Antibody substitutions against a bacterial DUF2442 domain-containing protein

The target, a DUF2442 domain-containing protein: MNKLLSCEFNIDTGNVECRFADGTMISIDCDVVEDTIDGTLPFVRVRTELDWLIYNAPREYVQLVLNGGLNAYLKNSR

The starting antibody Fv: VH: QVQLVQSGAEVKKPGASVKVSCKASGYTSTRPIMHWVRQAPGQGLEWMGEILLKKDATNYNEKFNTRVTMTRDTSTSTVYMELSSLRSEDTAVYYCVLRESIKGYWLIDYWGQGTTVTVSS VL: DIQLTQSPSFLSASVGDRVTITCSASTSSIYYEWYQQKPGKAPKLLIYTTSRLQSGVPSRFSGSGSGTEFTLTISSLQPEDFATYYCHQVYDYPFTFGQGTKLEIK

Computed backbone of the complex, before any changes:
Amino acid sequence: MNKLLSCEFNIDTGNVECRFADGTMISIDCDVVEDTIDGTLPFVRVRTELDWLIYNAPREYVQLVLNGGLNAYLKNSR
Amino acid sequence: QVQLVQSGAEVKKPGASVKVSCKASGYTSTRPIMHWVRQAPGQGLEWMGEILLKKDATNYNEKFNTRVTMTRDTSTSTVYMELSSLRSEDTAVYYCVLRESIKGYWLIDYWGQGTTVTVSS
Amino acid sequence: DIQLTQSPSFLSASVGDRVTITCSASTSSIYYEWYQQKPGKAPKLLIYTTSRLQSGVPSRFSGSGSGTEFTLTISSLQPEDFATYYCHQVYDYPFTFGQGTKLEIK
């Protein structure tokens, strides 16, 4: 089972860095992720939501990114 | 320390154009957004549009979409707002506003000192 | 376009008073902000995301709200708080401001 062991934002790289039980590591470039967001959403709104997830709930951020649910999450944000 | 320095005051005739510059320095974000906001004498604030400096993407208030153009010069760290077909109701103070997210912290904005544009016959 | 209506448009109060300014929005959201503008100066961001205090803003300022109504509160008015206050939304384009509330200190 490939369980997520840790998930942290690295302010120096701008990446969310994840480590898995099998020794696998991934690095998610938060700028690249922002570039994939639906262009009809206001950038200030997108940045506010994404920065909150990255800083306060990085595991949720990673799940939304990997499962392709981030745009739906942002559209339902109130 | 972030600084936004705008070009000086302008006096224009109706039908002319004005190009206001905003030189930005000291910001650390790789993804800054520059907004433009204007304020007519004795009036409230009005959002004109924005330019995403990383992508050169623009979003304009439809009120101004055919008359406003926002551009940048990366070599001088300067953003320009051009307003064409000027009318007397375009008389206002024009502000550039840099909004940035400091990664993992908070949303911050910085305002230029304002540029007065007067449109009169 | 999202319409923002502030109440009151004008307010006169004494040092030490608790002051509340209300913004009514045509759309429910948390992407509302409060700005302070003193004469001859650019606006200054006080509150973002309805209730989050900007760095360097005194703790006597607070924001709150739910649904389409949100408020700026100054818990103990100080002489330097004489200004015009604007609510602002960044939820949908075009971004809009309220008409402003001018606060005068007696």

Binder residues are prefixed VH or VL, and all others belong to the target. Numbering runs sequentially along each chain and follows no antibody scheme.

The site was largely helical, with a nonpolar patch at P42, F43 and V44 set among charged residues. Both antibody chains met that patch. VH also reached D31, E34, D35, R47 and D51, while VL lay against R45, T48, E49 and the terminal R78. All structures and binding outcomes here were predicted by computation, and none was measured.

The first design carried VL R52H in CDR-L2, where the arginine had only grazed the target's W52. Set against the starting design, its predicted binding was about the same. The histidine made no lasting contact, which suggested that this peripheral position contributed little with either side chain. The starting sequence remained the working design.

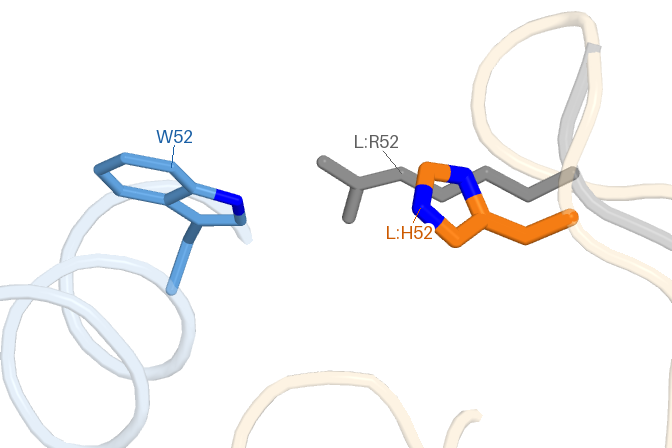
VL R52H is shown near W52, with the old side chain gray, the new one orange and the target residue blue. Only one of the repeated predictions is pictured each time, with dashes for its possible hydrogen bonds; only those that persist from model to model count as bonds in the text.

VL Y31T replaced a CDR-L1 tyrosine that rested against R45, T48 and E49 and hydrogen-bonded to E49. The substitution seemed to hurt predicted binding and was dropped. The variant could not be placed reliably on the target, so its contacts were unknown. Threonine keeps a hydroxyl, but it was probably too short to reach E49 or cover the helix as the ring had.

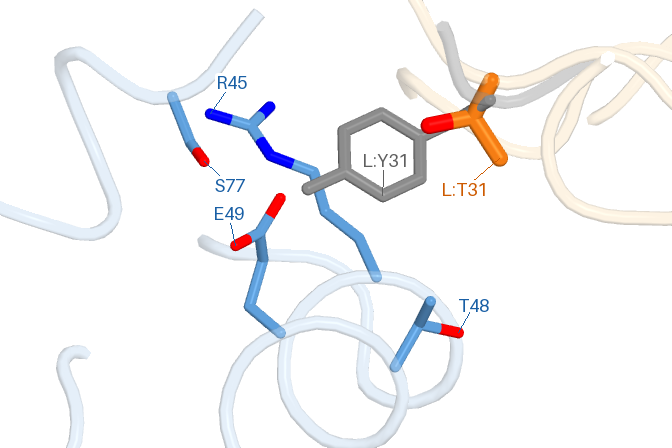
VL Y31T, laid onto the earlier design's pose, is shown with target residues R45, T48, E49 and S77.

VH Y105F removed the hydroxyl from a CDR-H3 tyrosine that had no stable contact with the target. In the model, this left the binder about as sticky as before. Phenylalanine found no steady partner either, and VH I33 lost its packing against R47. The hydroxyl appeared to matter little in this setting, and the tyrosine stayed.

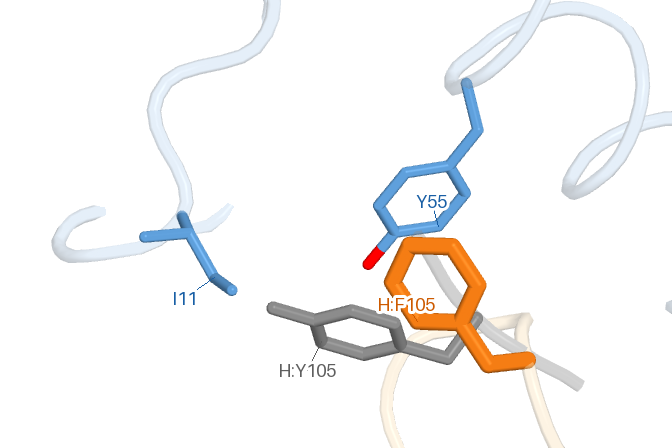
VH Y105F is shown with target residues I11 and Y55.

Next came VH L52N, at a CDR-H2 leucine that leaned on F43. Relative to the working design, expected affinity was neither clearly raised nor lowered. The asparagine only brushed F43 and VH I33 left R47, but VH K55 gained a hydrogen bond to the backbone of D35. That bond may have offset the lost packing. Leucine was retained.

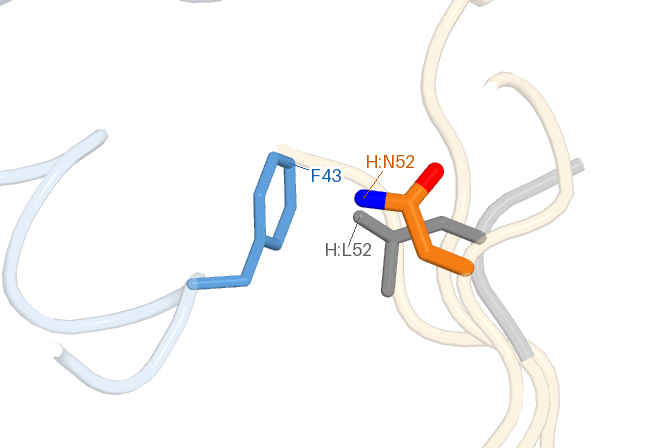
VH L52N is shown beside target residue F43.

VH K103P changed a CDR-H3 lysine that lightly touched F9, I11 and D31. Compared with the working design, this variant had superior predicted binding, and the substitution was carried forward. The proline settled against F9, D51 and I54, and neighboring VH I102 gained packing on I11. Some packing was given up: VH R31 with E34, VH I33 with R47, and VL I30 with R78. A compact nonpolar ring probably suited F9 and I54 better than a flexible charged chain, and proline's restricted backbone may also have steadied the loop.

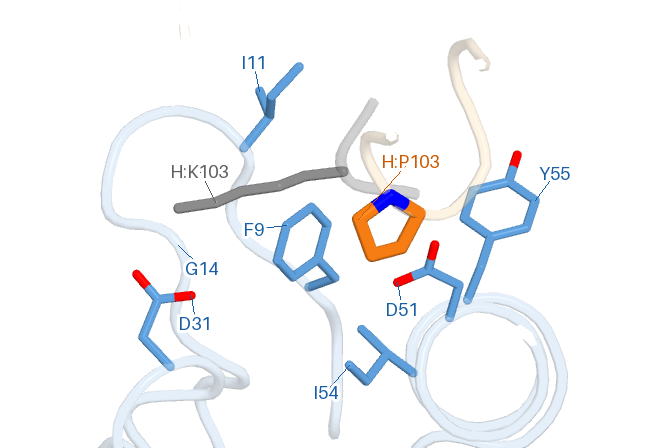
VH K103P is shown with target residues including F9, I11, D31, D51 and I54.

On that background, VH S101L replaced a CDR-H3 serine that hydrogen-bonded to D51. It appeared to hurt modelled binding severely and was discarded. Leucine lay against T48 and could not supply the hydrogen bond. VH I102 came away from I11, and VH P103 exchanged F9 and I54 for Y55, while VH R31 gained packing on R47. The larger side chain likely disturbed the adjoining stretch of loop as well as depriving D51 of a partner.

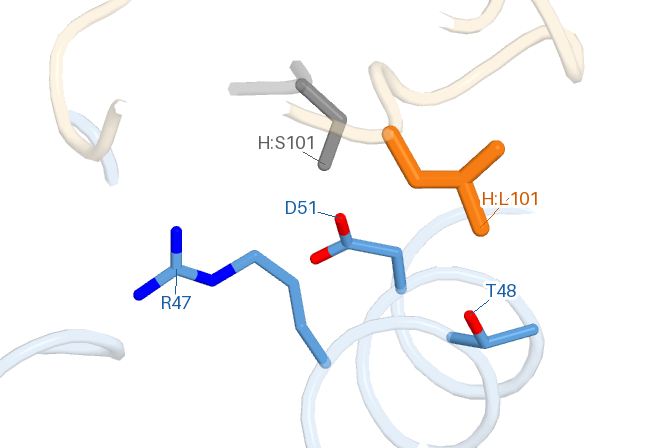
VH S101L is shown with target residues R47, T48 and D51.

VL V90S altered a CDR-L3 valine that sat against V44. This made the binder less sticky in the prediction, so valine stayed. Serine lost V44 and merely skimmed R45, although VH I33 regained R47. A small polar group was probably a poor replacement for the hydrophobic contact between the valines.

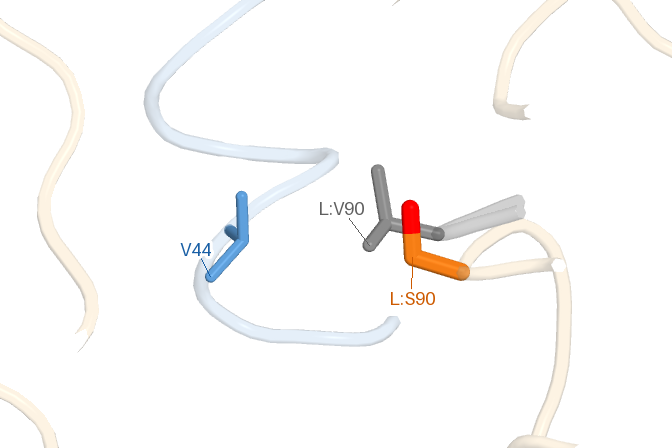
VL V90S is shown beside target residue V44.

VH S101R returned to the serine that bonded to D51. Predicted affinity was lower than that of the working design, and the substitution was set aside. Arginine packed against D51 and formed a salt bridge with it, but also brought its positive charge close to R47. The pose shifted, separating VH I33 from V44, VH A57 from F43 and VH I102 from I11, while VH R31 regained packing on E34. Bulk and repulsion plausibly cost more than the salt bridge returned.

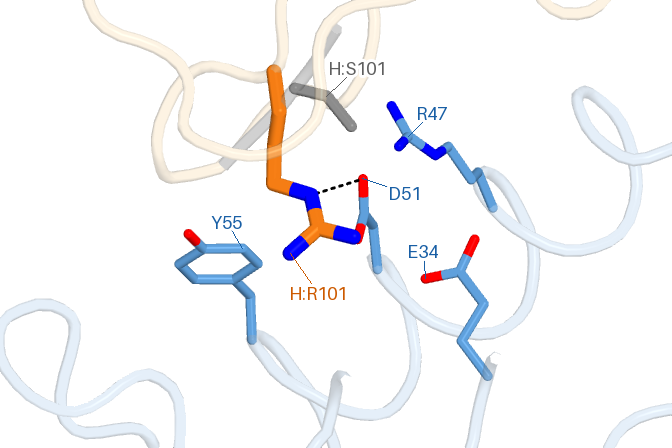
VH S101R is shown with target residues E34, R47, D51 and Y55.

VH E50Y exchanged a CDR-H2 glutamate that lay against F43. Set against the working design, its computed binding was far inferior, and glutamate was kept. No dependable pose emerged, so contacts could not explain the loss. An aromatic ring can be a good neighbor for phenylalanine, but there may have been no room for one here.

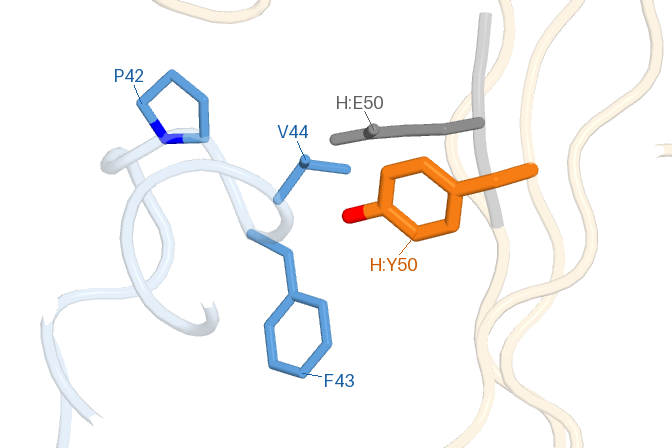
VH E50Y is shown with target residues P42, F43 and V44.

VH S101V put a small branched side chain in place of the serine bonded to D51. It seemed to damage predicted binding badly and was not kept. Valine pressed against R47 and D51 without the hydrogen bond. VH I102 lost I11 and VH P103 lost F9 and D51, though VH R31 gained packing on E34. Taken with leucine and arginine, this suggested that the position needed both small size and a hydrogen bond donor. Arginine, which at least offered D51 a polar partner, had suffered least.

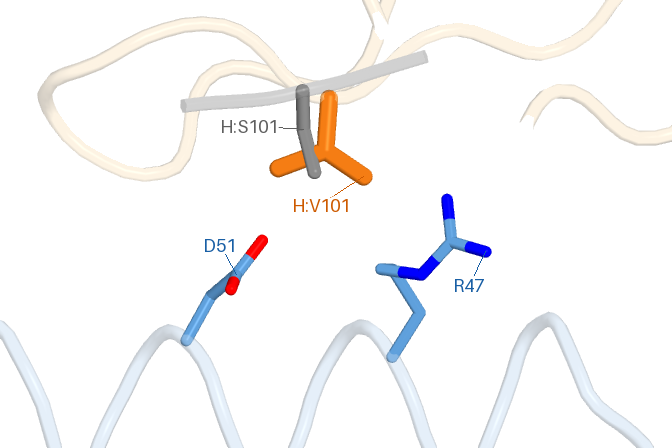
VH S101V is shown with target residues R47 and D51.

VH L52R placed a positive charge where leucine rested on F43. The modelled binder became less sticky, so leucine remained. Arginine still lay against F43, and VH K55 gained packing on D35, but VH R31 lost its salt bridge to D35. Since asparagine had been tolerated in an earlier background, length or charge seemed a likelier cause than polarity alone.

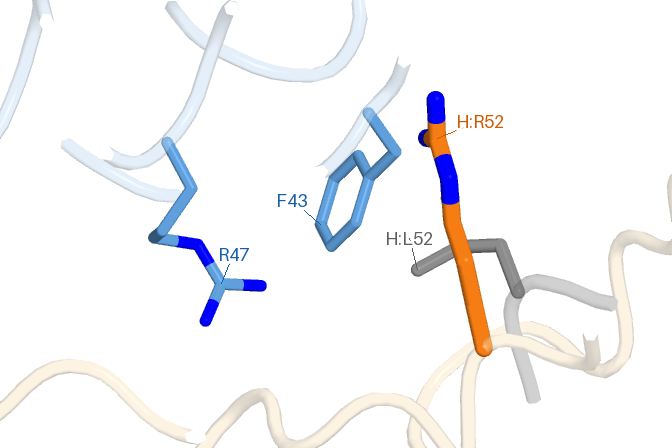
VH L52R is shown with target residues F43 and R47.

VL S29N enlarged a CDR-L1 serine that had only a glancing contact with R78. Relative to the working design, expected affinity fell sharply, and serine was retained. Asparagine held no steady contact, and on the other chain VH A57 lost F43, VH I102 lost I11 and VH P103 lost D51. The local contacts did not account for so large an effect.

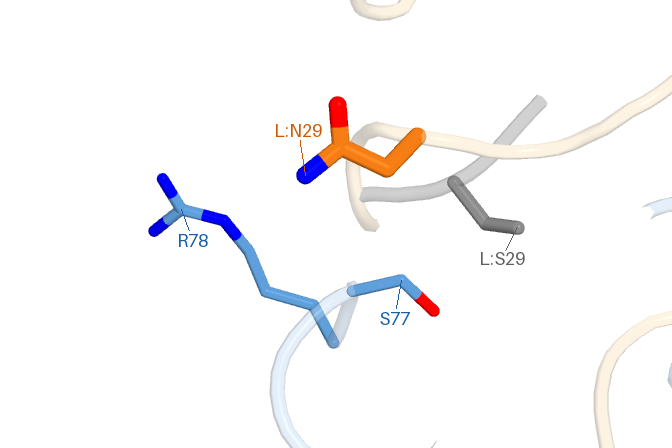
VL S29N is shown with target residues S77 and R78.

VH P103V replaced the proline seated against F9, D51 and I54. Its predicted binding was inferior to that of the working design, so proline stayed. Valine kept F9 but otherwise met C30 and R47. VH R31 gained packing on E34, whereas VH I33 lost V44, VH I102 lost I11, and VL Y93 lost its hydrogen bond to the F43 backbone. With both lysine and valine behind proline, the ring's shape or backbone constraint probably mattered beyond simple hydrophobicity.

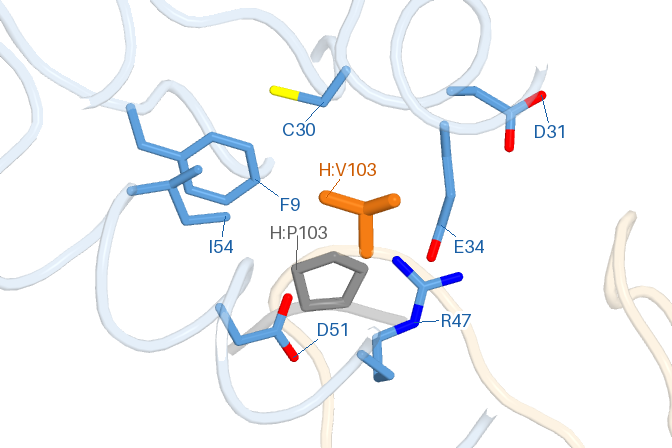
VH P103V is shown with the old binder laid onto the new pose, among target residues including F9, C30, R47, D51 and I54.

VL F95L changed a CDR-L3 phenylalanine that rested on P42. It seemed to help predicted binding and joined the working design. Leucine kept the contact with P42, while VH E50 gained a hydrogen bond to the F43 backbone and VL Y93 lost its own. VH R31 regained packing on E34 and VH I33 on R47, and VH A57 left F43. Because the direct partner was unchanged, the benefit may have come from a smaller side chain letting its neighbors settle differently.

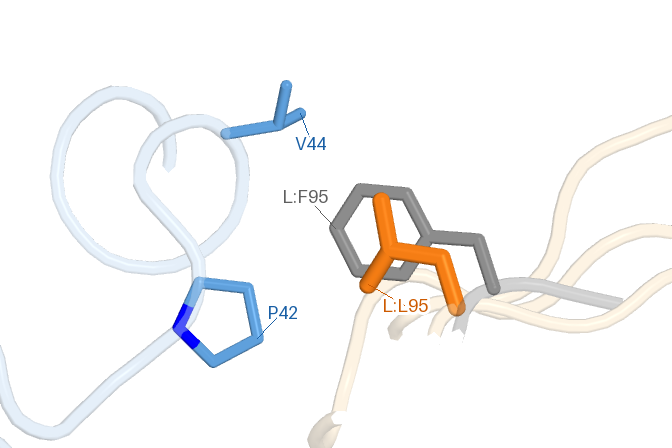
VL F95L is shown with target residues P42 and V44.

VH N59D converted a CDR-H2 asparagine that just reached G39 and F43. The prediction made this binder less sticky than the updated working design, and asparagine was kept. Aspartate brushed the same residues, so the contacts offered no explanation. An unpaired negative charge at the edge of the interface was one possibility.

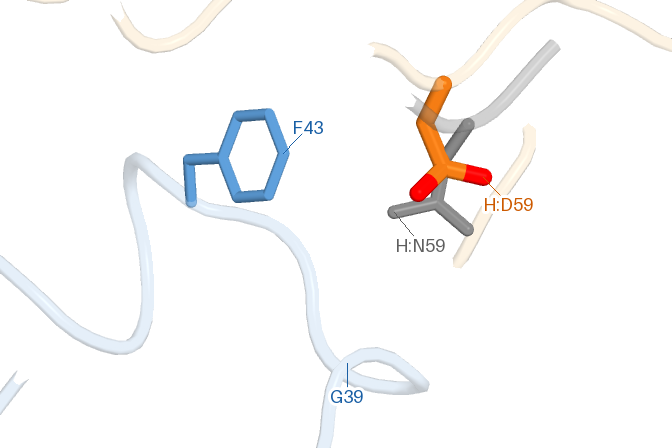
VH N59D is shown with target residues G39 and F43.

The best design overall combined VH K103P and VL F95L: VH: QVQLVQSGAEVKKPGASVKVSCKASGYTSTRPIMHWVRQAPGQGLEWMGEILLKKDATNYNEKFNTRVTMTRDTSTSTVYMELSSLRSEDTAVYYCVLRESIPGYWLIDYWGQGTTVTVSS VL: DIQLTQSPSFLSASVGDRVTITCSASTSSIYYEWYQQKPGKAPKLLIYTTSRLQSGVPSRFSGSGSGTEFTLTISSLQPEDFATYYCHQVYDYPLTFGQGTKLEIK

Its predicted binding was far better than that of the starting design, although confidence in the modelled interface was only moderate.

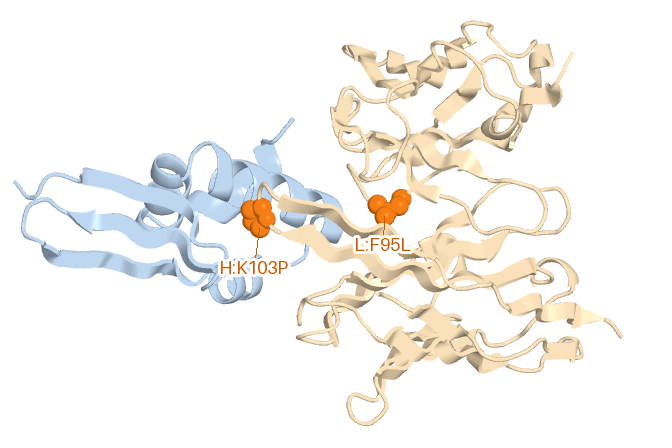
The whole final complex is shown with the target pale blue, the binder pale orange, and the side chains from VH K103P and VL F95L as orange spheres.

The predictions favored a binder that fitted closely around the target's P42, F43 and V44. That meant aliphatic side chains at VH I33, VL V90 and VL L95, with VH E50 bonding to the F43 backbone. In CDR-H3 they favored a small hydrogen bond donor for D51 at VH S101, followed by nonpolar VH I102 and rigid VH P103 against the surface formed by F9, I11 and I54. On the flanks, VH R31 formed salt bridges with E34 and D35, while the aromatic VL Y31 and VL Y91 lay along R45, the former also bonding to E49.

The predictions disfavored larger side chains at VH S101, VH E50 and VL S29, small polar replacements for VL Y31 and VL V90, arginine at VH L52 and aspartate at VH N59. Although the site was rich in charged residues, close fit and well-placed hydrogen bonds appeared to serve it better than added bulk or charge.